Client: The target is a DUF503 domain-containing protein from a Syntrophomonadaceae bacterium.

Target sequence: MFVAYGKAEIYLPYSQSLKDKRMLVKGVIDRLRKRFSISVAEIDCHELRQRSIIGFSLVSHQNRDLENFLHVIEETLYFYSDQMEITSFHYEINDVFTP

Starting nanobody sequence: QVQLVESGGGLAKPGGSLRLSCVATGTSVSTNTVGWYRQAPGKDRELVAEITSDGTITYADSVKGRFTISRDDAKNAVYLQMSDLKSEDTAVYYCNILESRRRGRINVEGRYWGQGTRVTVSS

Predicted starting complex, target first:
């Protein structure tokens, strides 16, 4: 069994309030959840008006599925590039159960 | 897809030697940061040794002078030569590759782990 987990660091240059940031981040998270059966949430920078860190995880039988999934997450975040800047995208893939 | 296969672990006596090997597929050891980590029972995973693509090598203080990391670009492999083994070296040893790339202005980093190979040092 393979596990992928990671985070995306995001800068929101046009966000003027914590409410503005939370609305945009919630929208992104909701879109990811609808496209994928994954765990996804804001995991840091909760009180920053122009920063967010979104964390995610997924399990699969095949490593290739996780690599494809990570690519699709990256593309989904890039879809919002007119409203936010992704400053880093970090992930790990582990083989966690090989008898 | 990226796969890492470790081998060379086993039982050793204090003062003995082992050589760990890690063969990578789906990625390149010559263009990425590669290394070895270990995790002893009840302890956190810790860095043992790493080598960057430019050849910079870092060792944990506890293994300096006893362990040597190397890579073979033609075989796409990373090695850890362990000498003067001590009971404190007993752990599961993990091969690790950190891929770094850029996509436009985005810095993308992916870290891959093997399953590990067990090293036991006992008298």

Consultant: Every structure and every verdict on binding here comes from a computed prediction, with nothing measured.

Client: Would Val108Ile in the binder's CDR3 loop be a gain or a loss for binding?

Consultant: Neither one, as predicted. Valine rests against target Glu74 and Phe89, and the slightly larger isoleucine keeps the same partners. Binder Gln115 loses its contact with target Thr98. The starting design remains the parent, the design on which new mutations are made.

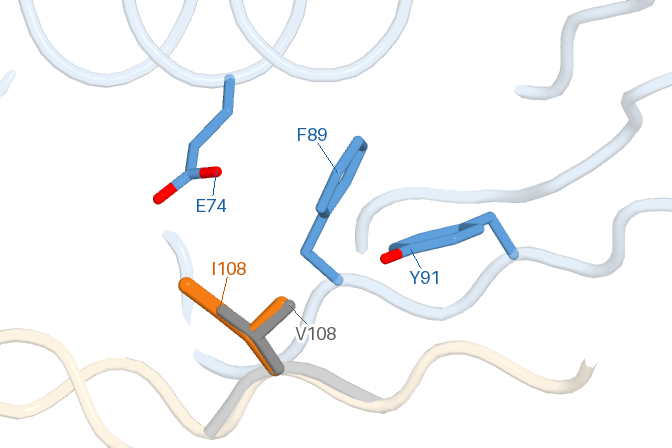
Val108Ile is shown near target Glu74, Phe89 and Tyr91, with the old side chain gray, the new one orange and the target's residues blue. The close-ups each come from a single predicted structure, whose polar contacts are dashed; a bond that most other predictions lack is treated as absent in the text.

Client: What is the expected outcome of Arg103Ser with Arg111Thr, relative to the parent?

Consultant: Binding is likely impaired. In the parent's CDR3, Arg103 forms salt bridges with target Glu74 and Glu75, while Arg111 lies against target Glu92 and pairs its backbone with target Tyr91 and Ile93. Losing positive charge beside these glutamates may be the cost, but the variant cannot be placed reliably, and neither mutation can be blamed alone.

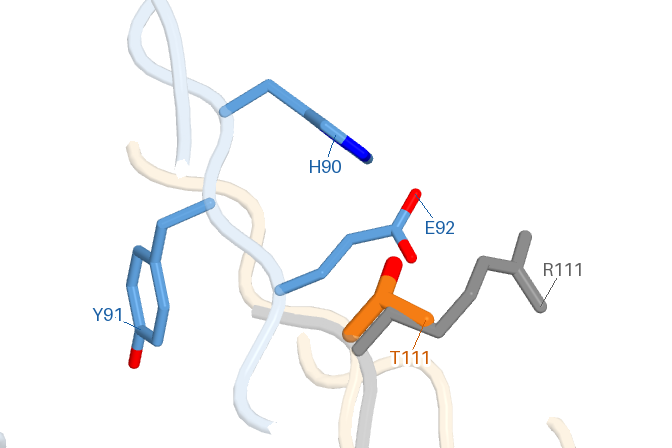
Arg111Thr is shown beside target His90, Tyr91 and Glu92.

Client: Tell me what Arg101Asp with Glu109Thr does to the interaction.

Consultant: The pair is predicted to loosen it greatly. Binder Arg101, also in CDR3, makes a salt bridge with target Glu74, which an aspartate could repel. Binder Glu109 hydrogen-bonds to target His90 and pairs its backbone with target Phe89 and Tyr91. The variant's pose is uncertain, so repulsion is only an inference.

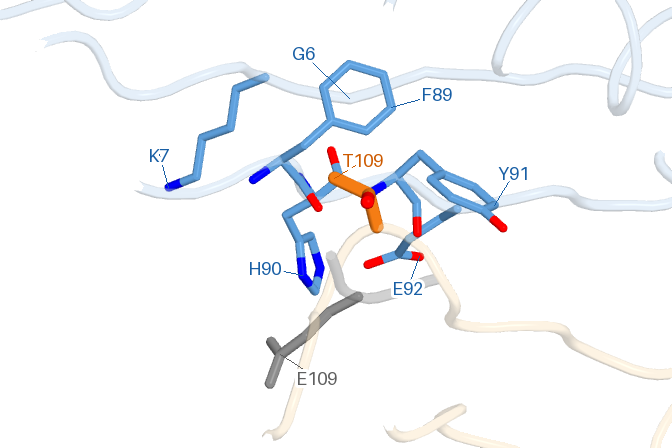
Glu109Thr, laid onto the parent's pose, is shown with target residues including Phe89, His90 and Tyr91.

Client: Does Val108Ile with Gly110Ala do anything to binding at all?

Consultant: Yes, it weakens predicted binding. Binder Gly110 only grazes target Tyr91, and it lies between residues whose backbones pair with the target's strand. Since Val108Ile alone is neutral, the added methyl at 110, by itself or with the isoleucine, seems to fit this parent poorly. No dependable pose shows why.

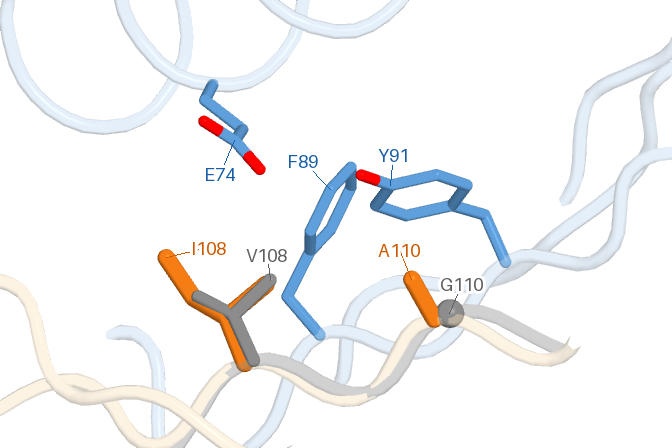
Val108Ile and Gly110Ala are shown with target Glu74, Phe89 and Tyr91.

Client: Would you expect Arg101Leu with Arg103Lys to destabilise the complex?

Consultant: Yes, it is predicted to be less stable. Both binder arginines form salt bridges with target Glu74. Leucine has no charge, and lysine keeps one but lacks arginine's broad hydrogen-bonding group. That may weaken the hold on the acidic helix, though the new contacts are unresolved.

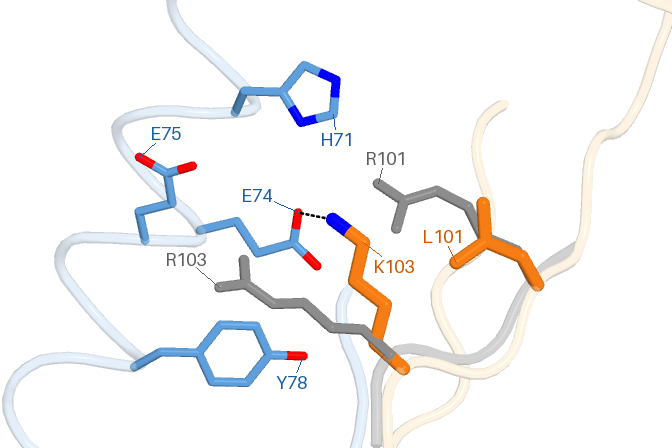
Arg101Leu and Arg103Lys are shown near target His71, Glu74, Glu75 and Tyr78.

Client: Would Arg103Leu with Tyr112Leu be a gain or a loss?

Consultant: Neither, by prediction. Binder Leu103 trades the salt bridges for packing against target Leu70 and Glu74. At the end of CDR3, Leu112 still touches target Ile93 but gives up the tyrosine's hydrogen bond and packing with target Tyr91. The binder shifts, losing some N-terminal contacts, while its Arg101 gains a salt bridge to target Glu67 and its Val108 reaches target Tyr91. These changes may offset one another. The parent stays.

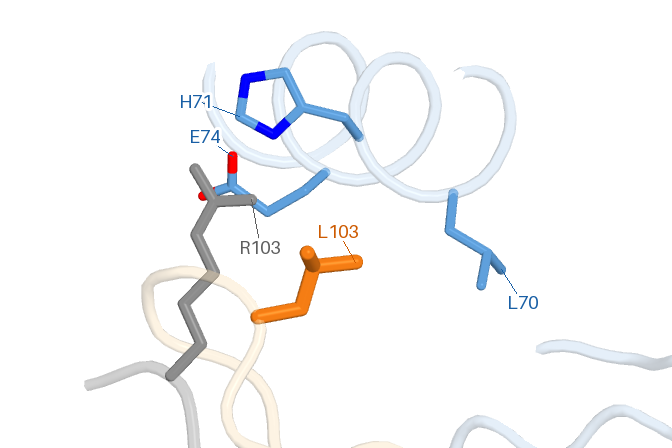
Arg103Leu is shown near target Leu70, His71 and Glu74, with the parent laid onto the new pose.

Client: How should Gly110Asn with Arg111His compare with the parent?

Consultant: Binding is expected to be severely impaired. Asparagine puts a polar side chain where the binder has none, and histidine shortens the residue lying against target Glu92 and largely removes its charge. Either could upset the backbone pairing, but there is no trustworthy pose to tell which.

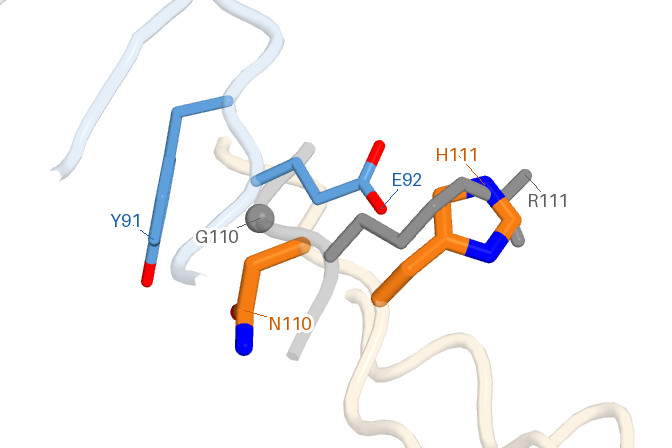
Gly110Asn and Arg111His are shown beside target Tyr91 and Glu92.

Client: What does Gly110Ile with Arg111Ile do to the interaction?

Consultant: It loosens the modelled interaction. Isoleucine generally suits strands, yet here it adds branched bulk beside target Tyr91 and removes a positive charge beside target Glu92. Those costs may outweigh its strand preference, although the variant's placement is unclear.

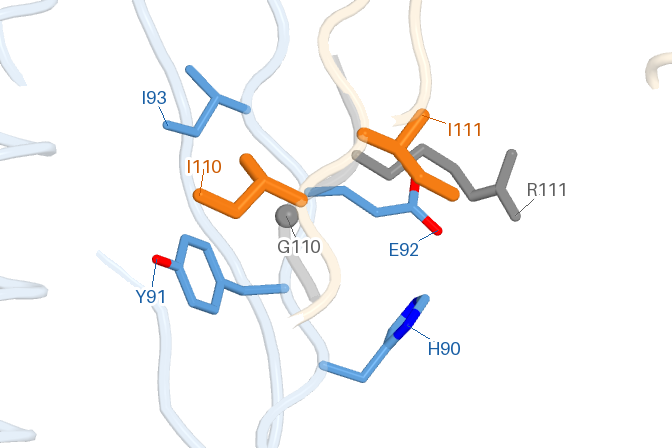
Gly110Ile and Arg111Ile are shown along target His90, Tyr91, Glu92 and Ile93.

Client: Does Gly110Phe alone affect binding?

Consultant: Yes, it is predicted to weaken it, which shows that binder position 110 matters by itself. A ring might seem a good partner for target Tyr91, but no convincing arrangement emerges. There may be too little room, or this loop may need glycine's flexibility.

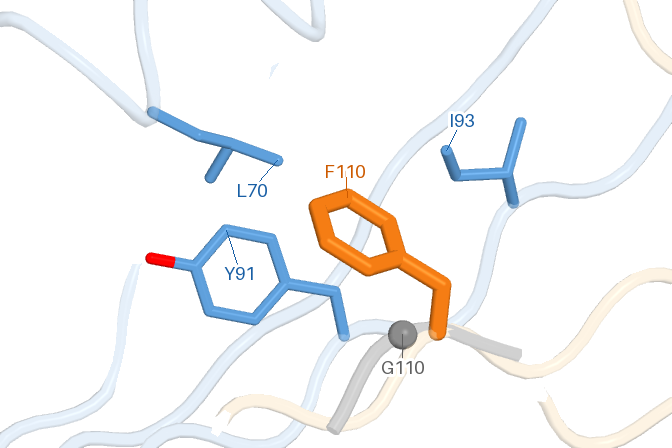
Gly110Phe is shown with target Leu70, Tyr91 and Ile93.

Client: Would you expect Gly110Val with Arg111Lys to destabilise the complex?

Consultant: Yes, the predicted destabilisation is large. Lysine preserves the charge near target Glu92, so charge alone is not enough. Valine's branching beside target Tyr91 is a plausible problem, but with paired mutations and no settled pose, lysine may contribute too.

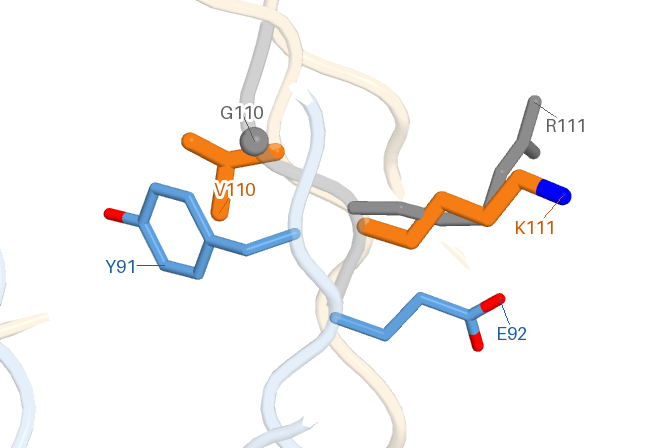
Gly110Val and Arg111Lys are shown next to target Tyr91 and Glu92.

Client: Is Ile106Val with Tyr112Glu a gain or a loss?

Consultant: A predicted loss. In the parent's CDR3, Ile106 nestles against target Tyr78 and Ile86, and Tyr112 covers target Tyr91 and Ile93. Valine offers less hydrophobic surface, and glutamate replaces a ring with a negative charge on an already acidic face. Both could hurt, though the resulting contacts are unknown.

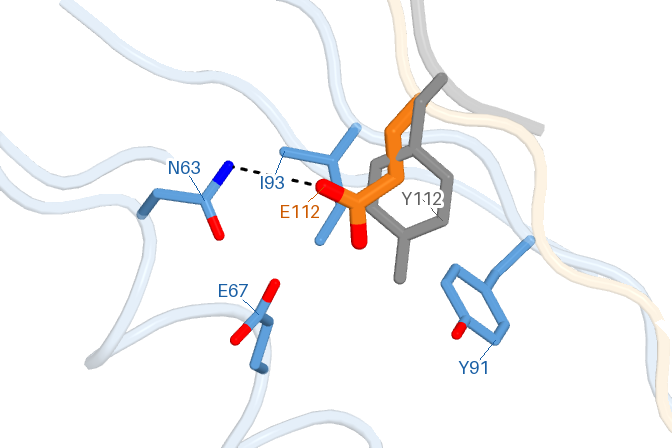
Tyr112Glu is shown near target Asn63, Glu67, Tyr91 and Ile93.

Client: Give me the expected outcome of Glu109Gln relative to the parent.

Consultant: Likely comparable. Binder Gln109 keeps the backbone bonds to target Phe89 and Tyr91, along with the hydrogen bond and packing at target His90. The negative charge therefore seems dispensable. The parent is unchanged.

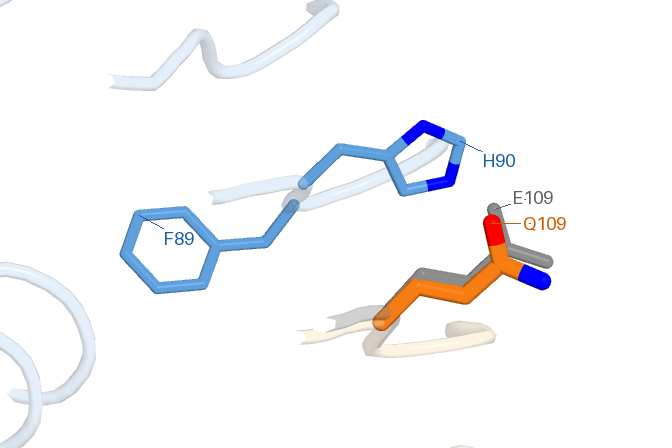
Glu109Gln is shown beside target Phe89 and His90.

Client: Tell me what Asn107Pro with Glu109Ser does to the interaction.

Consultant: The pair is predicted to tighten it. Binder Pro107 keeps the backbone bond to target Phe89, which proline can accept through its carbonyl, and adds packing against target Thr87 and Ser88. Binder Ser109 retains the strand pairing and the hydrogen bond to target His90, trading packing on that residue for a backbone hydrogen bond to it. Proline may also stiffen the loop in a useful shape, but the credit cannot be divided. This variant becomes the parent.

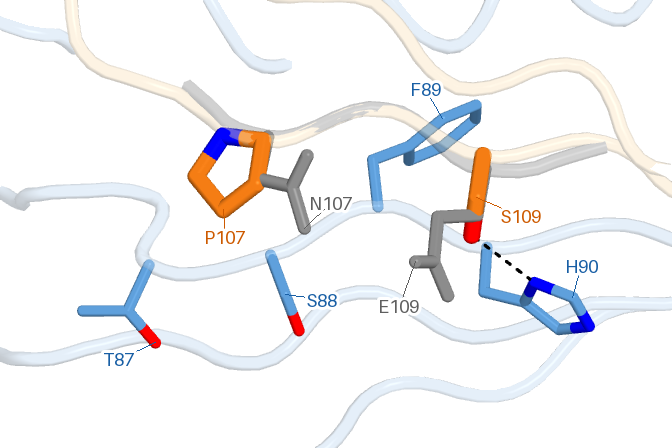
Asn107Pro and Glu109Ser are shown along target Thr87, Ser88, Phe89 and His90.

Client: On this parent, does Val108Ile with Gly110Ala do anything to binding?

Consultant: Yes, it strengthens predicted binding. Binder Ile108 keeps its contact with target Phe89 and adds one with Tyr91, and binder Ala110 settles against that tyrosine, which glycine only brushes. Binder Arg101 also gains a hydrogen bond to it, and binder Ile106 reaches target Leu77. The same pair is unfavorable in the starting design, so Pro107 and Ser109 may position the loop to accept the extra bulk. Both mutations carry forward.

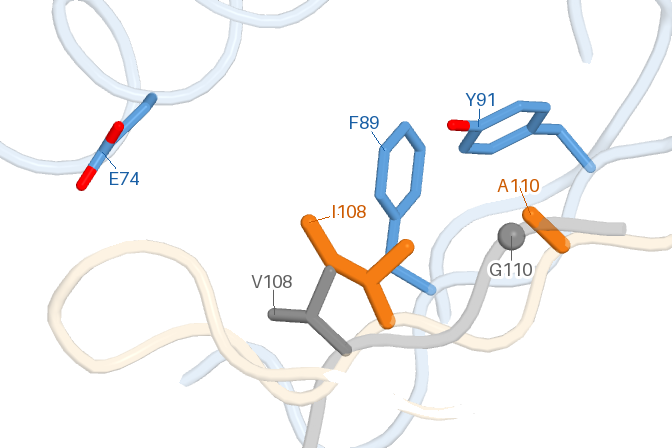
Val108Ile and Gly110Ala are shown against target Glu74, Phe89 and Tyr91.

Client: Would you expect Ile106Tyr with Pro107Val to destabilise the complex?

Consultant: Yes, it is predicted to be far less stable. Binder Ile106 sits between helix and strand, against target Glu74, Leu77, Ile86 and Phe89. Tyrosine hydrogen-bonds to target Glu74 and touches Ile86 and Thr87, but loses Leu77 and Phe89. Binder Val107 keeps the backbone bond without proline's rigidity. Elsewhere, binder Tyr112 gains a hydrogen bond to target Glu67, while binder Arg101 loses its own to target Tyr91. The new polar contacts apparently cannot repay what is lost, and the parent stays.

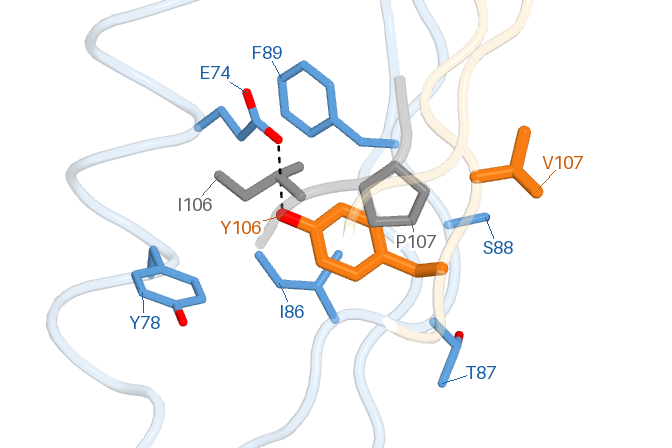
Ile106Tyr and Pro107Val are shown near target Glu74, Ile86, Thr87 and Phe89, with the parent laid onto the new pose.

Client: Would Arg103Gly with Ile106Leu be a gain or a loss?

Consultant: A large predicted loss. Binder Arg103 leans on target His71 and Glu74 and forms a salt bridge with the latter, whereas glycine makes no lasting contact. Binder Leu106 still meets target Glu74 and Ile86 but misses Leu77 and Phe89. Both changes plausibly weaken the grip on the helix, despite a new contact between binder Arg105 and target Tyr78. Neither is kept.

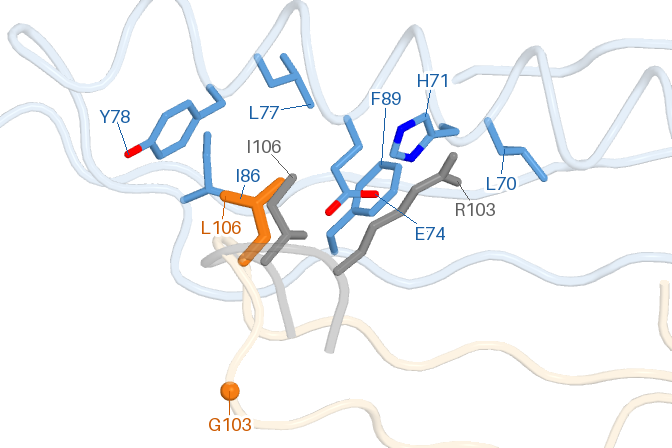
Arg103Gly and Ile106Leu are shown with target residues including His71, Glu74, Leu77, Ile86 and Phe89.

Client: What is the expected outcome of Arg101Tyr relative to the parent?

Consultant: Binding is likely improved. The local contacts do not explain it: tyrosine loses arginine's hydrogen bond to target Tyr91 and only skims that residue and target Leu70. The benefit may be indirect, since binder Arg103 gains a salt bridge to target Glu67. Binder Arg105 also takes over from Ile106 against target Leu77, and binder Gln1 replaces Val2 in hydrogen-bonding to target Asn63. The mutation is kept.

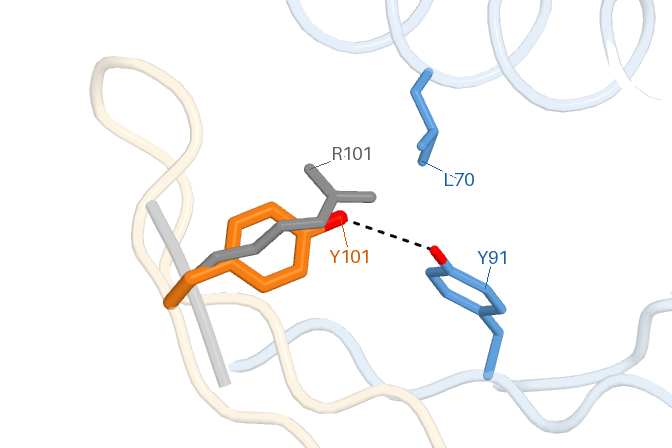
Arg101Tyr is shown beside target Leu70 and Tyr91.

Client: Which design comes out best overall?

Consultant: The one carrying Arg101Tyr, Asn107Pro, Val108Ile, Glu109Ser and Gly110Ala. Its predicted binding is far better than the starting design's, with moderate confidence in the modelled interface.

Final sequence: QVQLVESGGGLAKPGGSLRLSCVATGTSVSTNTVGWYRQAPGKDRELVAEITSDGTITYADSVKGRFTISRDDAKNAVYLQMSDLKSEDTAVYYCNILESYRRGRIPISARYWGQGTRVTVSS

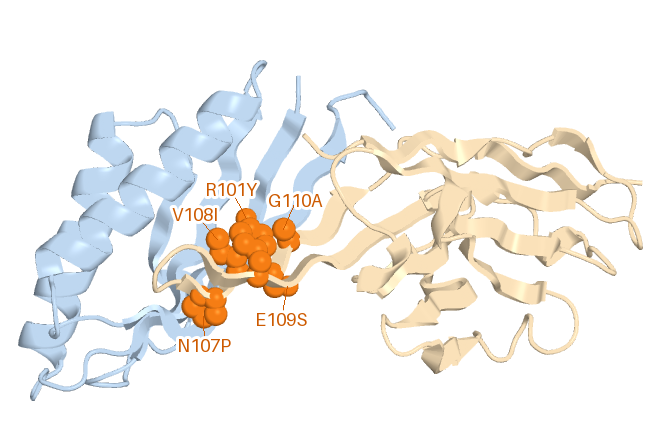
The whole final complex is shown with the target pale blue, the binder pale orange and the side chains that differ from the start as orange spheres.

Client: What does this target want from a binder?

Consultant: The predictions favor a CDR3 that runs alongside the target's strand, with the backbones of binder positions 107, 109 and 111 and framework Trp113 bonded to target Phe89, Tyr91 and Ile93. Along that stretch they favor proline at 107 together with a small hydrogen-bonding serine at 109. With those present, isoleucine at 108 and alanine at 110 add hydrophobic packing around target Tyr91.

Toward the helix, they favor isoleucine at binder position 106, reaching target Ile73, Ile86 and Phe89, and arginine at 103, facing target Glu67 and Glu74, although leucine there is tolerated alongside Tyr112Leu. Binder position 101 needs no charge in the final setting, where tyrosine does better.

They argue against side chains larger than alanine at binder position 110, at least in the starting loop. Acidic residues at 101 or 112 and replacements for Ile106 or Arg111 also look unfavorable, though that evidence comes only from paired mutations.